The target is a bacterial peptidase M15A C-terminal domain-containing protein.

Target sequence: MGPDKDLDAWASEGFRYRDLIECGETWTRLRPDNRPRQAATYAAIAALARDVLDPVAKALGQPVLTYGFAGPSLTRDVGGRIAPNLDQHAGHELTARGVPVCPRLGQAVDLHVPGCDARALAALIIDRTPFDRLYLYGPDRPVHVSRGPQETRSVVLMRPAAGRLVPLRLSGLALRRWLQEGQAV

Starting binder sequence: MERERFTASDEEAFYLELSRLAEAGDEEGIRAAYRRFQERYPDSGLDFDEEFLALLLQSDWSDWR

The two are predicted to dock like this:
Amino acid sequence: MGPDKDLDAWASEGFRYRDLIECGETWTRLRPDNRPRQAATYAAIAALARDVLDPVAKALGQPVLTYGFAGPSLTRDVGGRIAPNLDQHAGHELTARGVPVCPRLGQAVDLHVPGCDARALAALIIDRTPFDRLYLYGPDRPVHVSRGPQETRSVVLMRPAAGRLVPLRLSGLALRRWLQEGQAV
Amino acid sequence: MERERFTASDEEAFYLELSRLAEAGDEEGIRAAYRRFQERYPDSGLDFDEEFLALLLQSDWSDWR
Repeated sequence: MGPDKDLDAWASEGFRYRDLIECGETWTRLRPDNRPRQAATYAAIAALARDVLDPVAKALGQPVLTYGFAGPSLTRDVGGRIAPNLDQHAGHELTARGVPVCPRLGQAVDLHVPGCDARALAALIIDRTPFDRLYLYGPDRPVHVSRGPQETRSVVLMRPAAGRLVPLRLSGLALRRWLQEGQAV
Repeated sequence: MERERFTASDEEAFYLELSRLAEAGDEEGIRAAYRRFQERYPDSGLDFDEEFLALLLQSDWSDWR
């Protein structure tokens, strides 16, 4: 049995643990037991909420969290889009063999802010937060953001091409142009 | 002002090539395509590393959210 954390406790000034654990369409529809089993996952949720989500909420308004922590009971019913070993939605959870599901560790959340497109949201995250990874899917789509020990500040645009998303790591000119125009370069 | 090094048409062609190579599982082809792209557009701001390659090859993008 994992830690007996009160999910209604505050993970940060603006978010309870429940907000990141019991969110999104799949959880709402199926209501699986998605309680994290590792104390380190609760700490990672708190760090994400404090260091990324609170700044977003303060600057841009209350975000809608479309996907948060995802344990095995939840991921079983969500189509895998990011390979499990790369997916920081798993937090610090362990496989049956006792190794991290996602060796990157940390914690991810998908979100949007009503009235704010993903360019403005991404710009604030980049400028004002110690994010680890930021995945962008288009101006009208939620973003994926993580907080984690590596703090790589990696920005990736997921661009559709021929029925597949092609990840494009953005920096410099391409990043500036996407933030301004919603397209790479 | 930094000039744009490639057009939207060039960008789209590159993405389609990467998609085709990924569908074929052609890791060496992806690396070669990216090397050619970098030589042609050294200031693109599109970076290659092992994380990019892992995301491209290992994730199932057929039904993304």

All structures here are computer models of target and binder together, so every outcome is a prediction rather than a measurement.

Round 1 makes three swaps in the starting binder, E4Q, E51Q and A54L, giving a far poorer predicted binder. The variant has no reliable pose. Originally, binder E51, in helix 3, forms salt bridges with target R104 and R133, while A54 rests on target L86 and E4 has no stable partner. Glutamine cannot form salt bridges, a plausible cost, though the bulkier leucine may also matter.

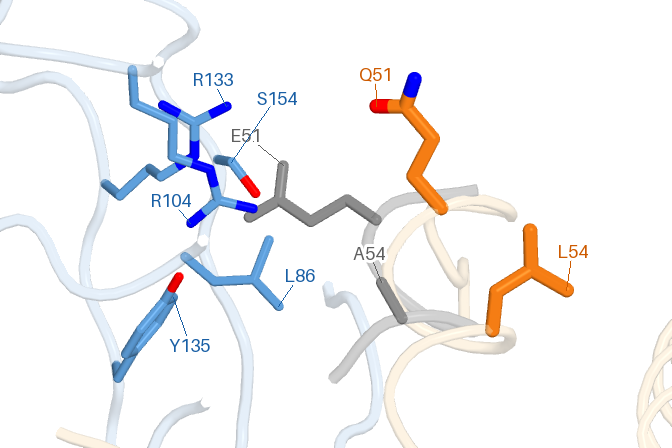
E51Q and A54L, overlaid on the earlier pose near target L86, R104 and R133, with old side chains gray, new ones orange and target residues blue. Here and below, any dashes link polar atoms that lie close in one sampled model; the discussion ignores those that don't recur across predictions.

Round 2 tries E51Y and L56T, which score below the current lead, still the starting design. Again the placement is uncertain. Tyrosine removes the charge at binder position 51, and threonine offers less nonpolar surface than L56, which lay against target V166 and P167. Either could be responsible.

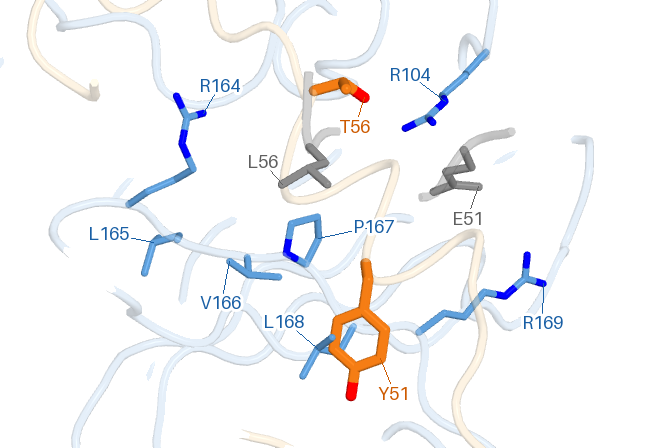
L56T and E51Y, overlaid on the earlier pose near target R104, V166 and P167.

In round 3, E11K and R65E leave predicted binding essentially unchanged, and the lead stays. Binder position 11, in helix 1, loses its salt bridge to target R159, and position 65 loses a marginal contact with target R141. Both interactions appear dispensable.

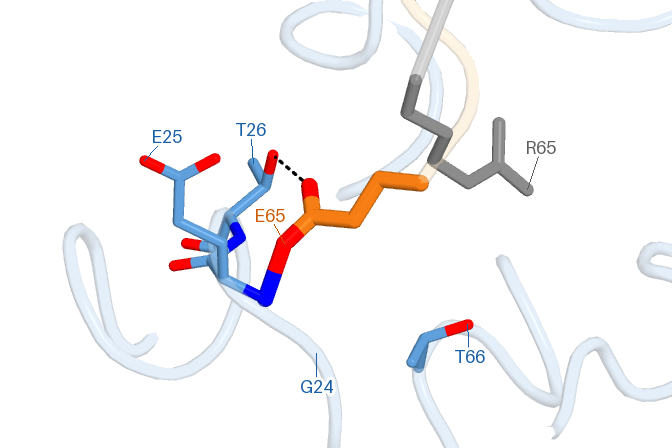
R65E near target E25 and T26, with the old binder laid onto the new pose.

Round 4 combines S19I, E51Q and W61V, and the calculation strongly disfavors the result. No dependable pose emerges. Isoleucine lacks the hydroxyl with which binder S19 hydrogen-bonds to the backbone of target A161, and valine is much smaller than W61, which spanned target R81, I82, M158, R164 and L165. E51 again loses its charge, but never alone, so its importance remains an inference.

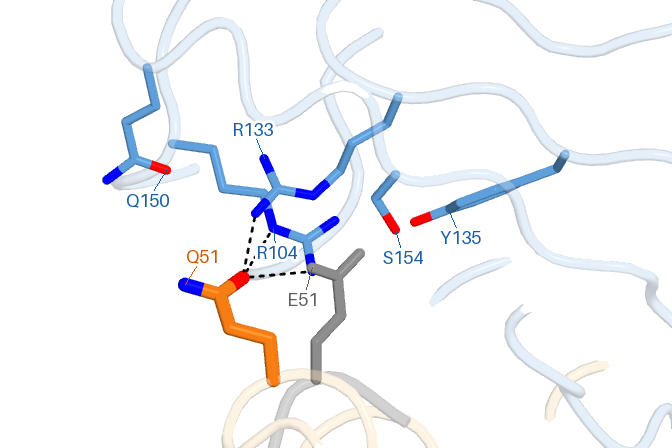
E51Q beside target R104, R133 and Y135.

The swaps of round 5, E2L and D49S, are predicted to diminish binding. The model cannot place this variant with confidence. Binder E2 had no lasting contact, whereas the loop residue D49 formed a salt bridge with target R169, making that lost charge the likelier cause.

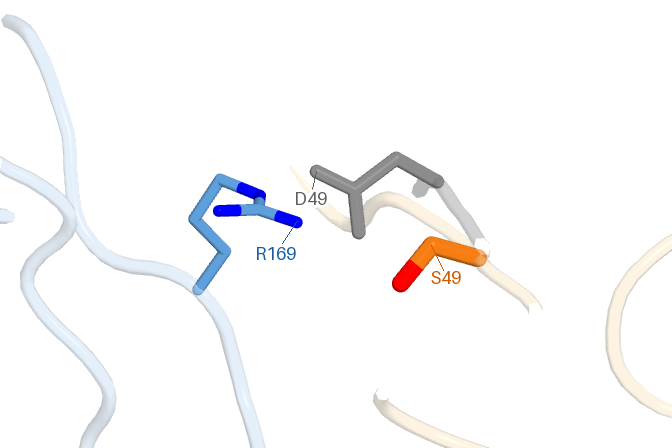
D49S beside target R169.

Round 6 introduces L55I and Q58E in helix 3 and yields a much better predicted binder, which becomes the current lead. Binder L55 lay against target L86, Y135, V156, M158 and P167; isoleucine, branched nearer the backbone, keeps M158 and P167 and picks up I82. Position 58 only grazes the target around A83, before and after. Elsewhere, binder S19 gains a hydrogen bond involving target R164 and binder L46 reaches target A174, while binder D49 leaves target R169. The binder may sit better overall, but neither swap can be credited alone.

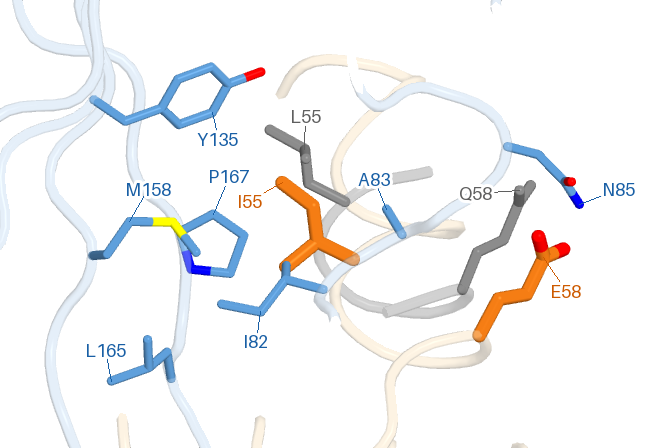
L55I and Q58E near target I82, A83, M158 and P167.

With W61L and W64D, round 7 scores below the current lead. In the binder's tail, L61 keeps target L165 and meets G163 but loses I82 and R164. Binder W64 covered target I82 and L165 and hydrogen-bonded to the G80 backbone, whereas aspartate merely brushes the surface. Binder D47 also loses its backbone bond to target R169. Removing both large rings probably leaves the nonpolar patch poorly covered.

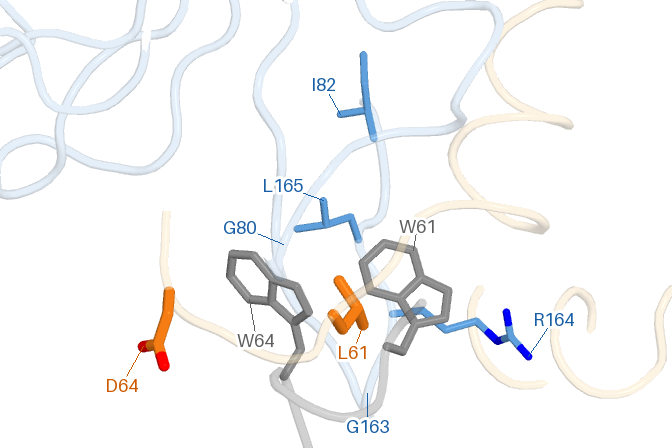
W61L and W64D near target G80, I82 and L165.

Round 8 brings F6A and Y15T, which are predicted to boost binding and are carried forward. Binder position 6 gives up contact with target V185. In helix 1, T15 loses the tyrosine's hydrogen bond to target R159 but still touches R159 and L168 and adds V166, while binder L16 meets target A161. Smaller side chains may let this helix settle against the target's strands.

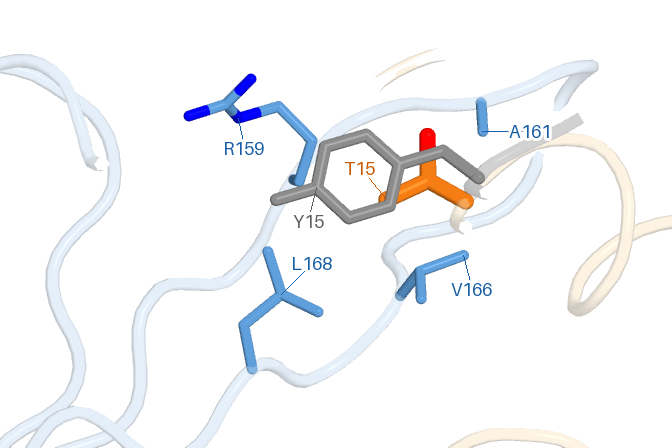
Y15T among target R159, V166 and L168.

In round 9, A54R, I55L and D63A score far below the current lead. Binder position 54 stays on target L86, position 63 stays on target G79, and position 55 trades target I82 for M158. These modest shifts do not explain the drop. The swaps do make the binder more positive against an arginine-rich surface, and binder R5 now lies near target R177, so repulsion may contribute.

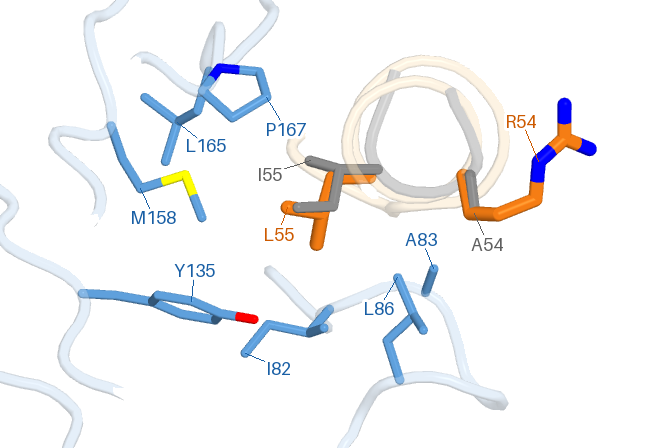
I55L and A54R near target I82, L86, M158 and P167.

Round 10 tests F52N, A54R and S62R; the calculation favors the variant, which takes over as the current lead. In helix 3, N52 keeps the phenylalanine's contacts with target V156 and P167, loses R169 and adds a hydrogen bond to R133. Binder D49 now forms a salt bridge with target R133 as well. Binder position 54 remains on target L86, and position 62 has no steady partner. A small polar residue plausibly suits the charged surroundings of position 52, though no variant isolates it. Evidently, neither A54R nor added positive charge is always harmful.

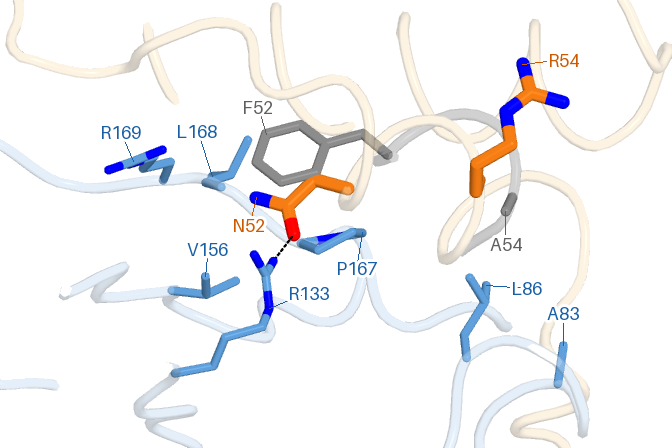
F52N and A54R near target L86, R133, V156 and P167.

W61L and D63A, in round 11, score about level with the current lead and are not kept. Binder L61 preserves the tryptophan's contacts with target R81, I82 and L165 and adds a backbone hydrogen bond to L165. Binder position 63 shifts from target G79 to G163. Leucine seems adequate here, with W64 still present.

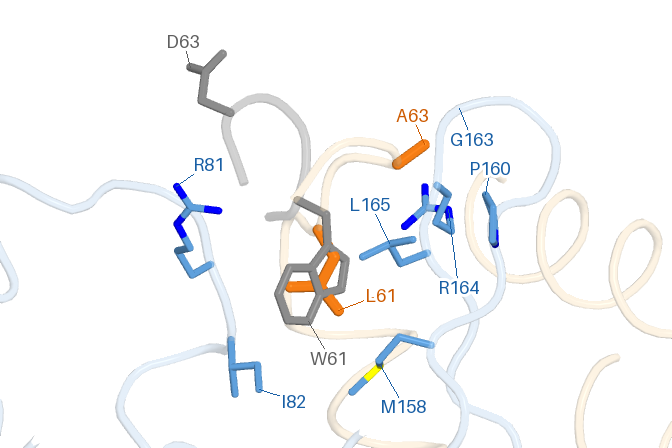
W61L and D63A near target R81, I82, G163 and L165.

Round 12 pairs R5Y with A22Q and produces a poorer predicted binder. Binder Y5 lies on target L173, which the arginine only skimmed, and Q22 touches target R164 as alanine did. However, salt bridges from binder E23 to target R164 and from binder D49 to target R133 disappear, although binder E51 gains one with R133. The longer glutamine may disturb its neighbor E23.

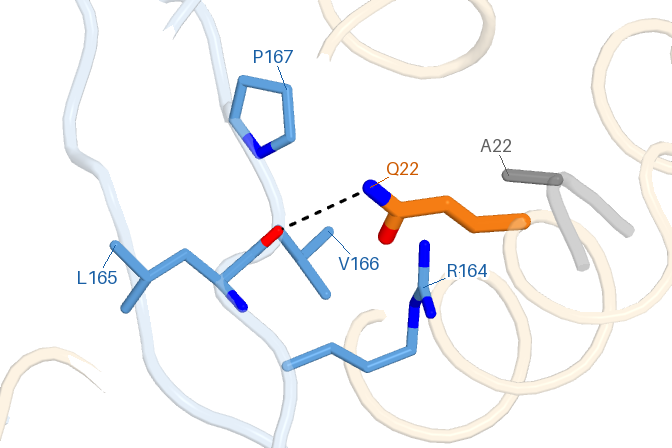
A22Q beside target R164 and V166.

For R5P, I55L and W64E in round 13, the calculation shows no real preference, so the lead holds. Binder P5 settles on target L173, and position 55 touches target L86 and P167 with either side chain. Binder E64 loses the tryptophan's contact with target L165 but hydrogen-bonds to the G80 backbone, while binder W61 extends to target M158. The remaining tryptophan may compensate.

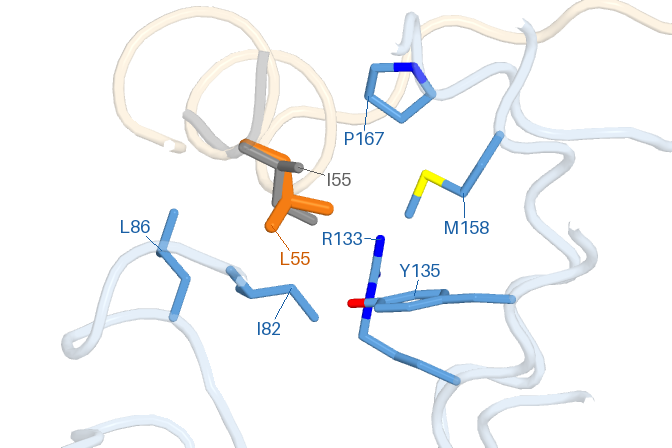
I55L near target L86, M158 and P167.

Round 14 applies I55L and W61L, with little predicted effect and no change of lead. Binder L55 adds target I82 and Y135 to its contacts. Binder L61 leaves target R81 and I82 but keeps L165, bonds to its backbone and reaches P167. The nonpolar contacts seem merely redistributed, and leucine at 55 is unlikely to explain round 9 by itself.

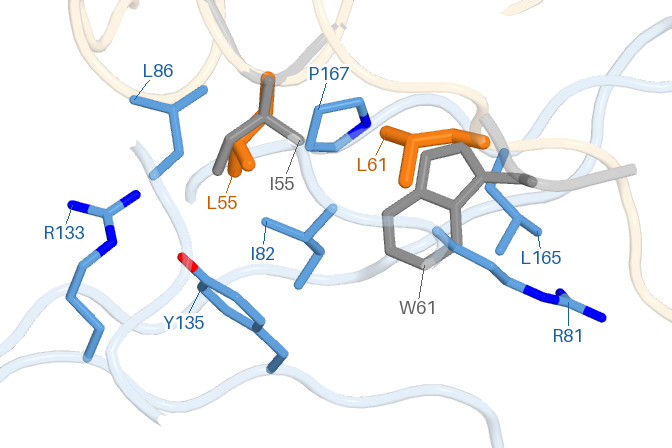
W61L and I55L near target I82, L86, L165 and P167.

In round 15, A8P and W61L are disfavored by the calculation. Binder position 8 remains at the fringe of target R159, while L61 keeps target R81 and L165 but loses I82. Since W61L was tolerated in rounds 11 and 14, suspicion falls on the proline, which lacks a backbone NH and could distort helix 1.

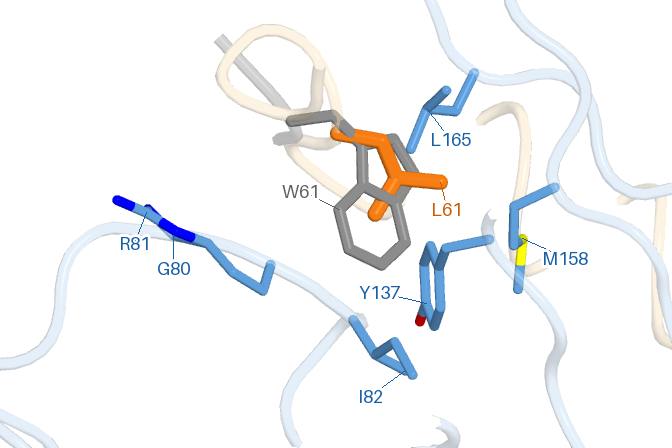
W61L near target R81, I82 and L165.

Round 16 makes E11R and L46F, which score on a par with the current lead and are set aside. Binder E11's salt bridge, by now with target R177, becomes a meeting of like charges, although R11 gains contacts with target A184 and V185. Binder L46 was only loosely engaged, whereas phenylalanine lies against target L168, L170, A174 and V185. Added packing may offset the repulsion.

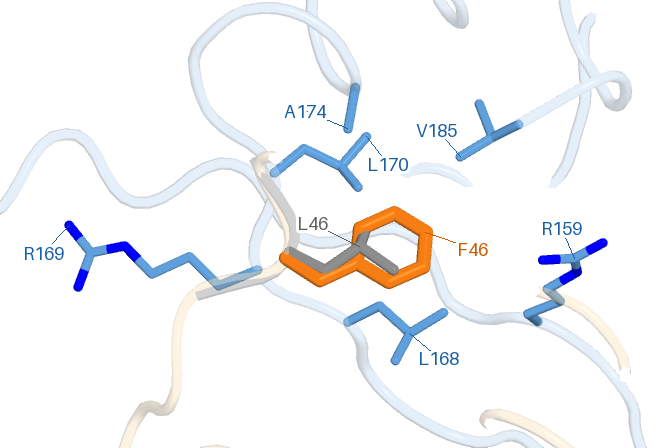
L46F among target L168, L170, A174 and V185.

The best design comes from round 10 and carries F6A, Y15T, F52N, A54R, L55I, Q58E and S62R. It is a far better predicted binder than the start, with a confidently modeled interface.

Final sequence: MERERATASDEEAFTLELSRLAEAGDEEGIRAAYRRFQERYPDSGLDFDEENLRILLESDWRDWR

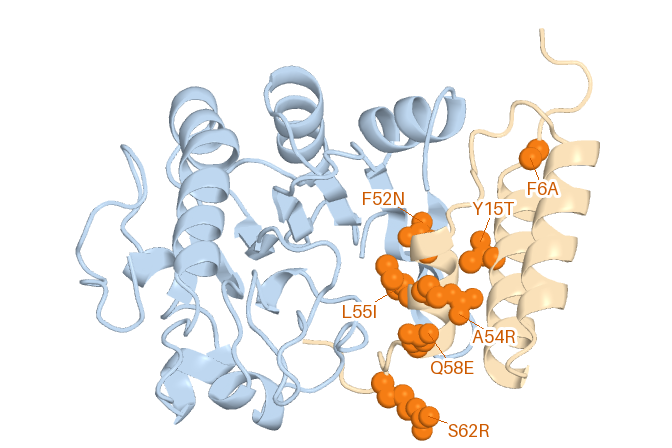
The final complex, with the target pale blue, the binder pale orange and side chains that differ from the start shown as orange spheres.

For this target, the predictions favor acidic and polar groups facing its arginines, alongside nonpolar cover for its strands and neighboring loop. Binder D49 and E51 form salt bridges among target R104, R133 and R169, supported by a small hydrogen-bonding residue, N52. Binder positions 55 and 56 suit aliphatic side chains around target P167, with isoleucine or leucine acceptable at 55. Position 61 suits a large nonpolar residue against target L165, and keeping a tryptophan at 61 or 64 appears safest.

In helix 1, the favored design has compact residues at 15, 19 and 22, with S19 hydrogen-bonding to target A161 and E23 pairing with target R164. Backbone hydrogen bonds from binder G45, D47 and D60 secure the loops, while binder position 11 tolerates either charge. The predictions argue against neutralizing D49 or E51, removing both tryptophans, enlarging A22 or putting proline at position 8, though each of these lessons rests on swaps made in combination.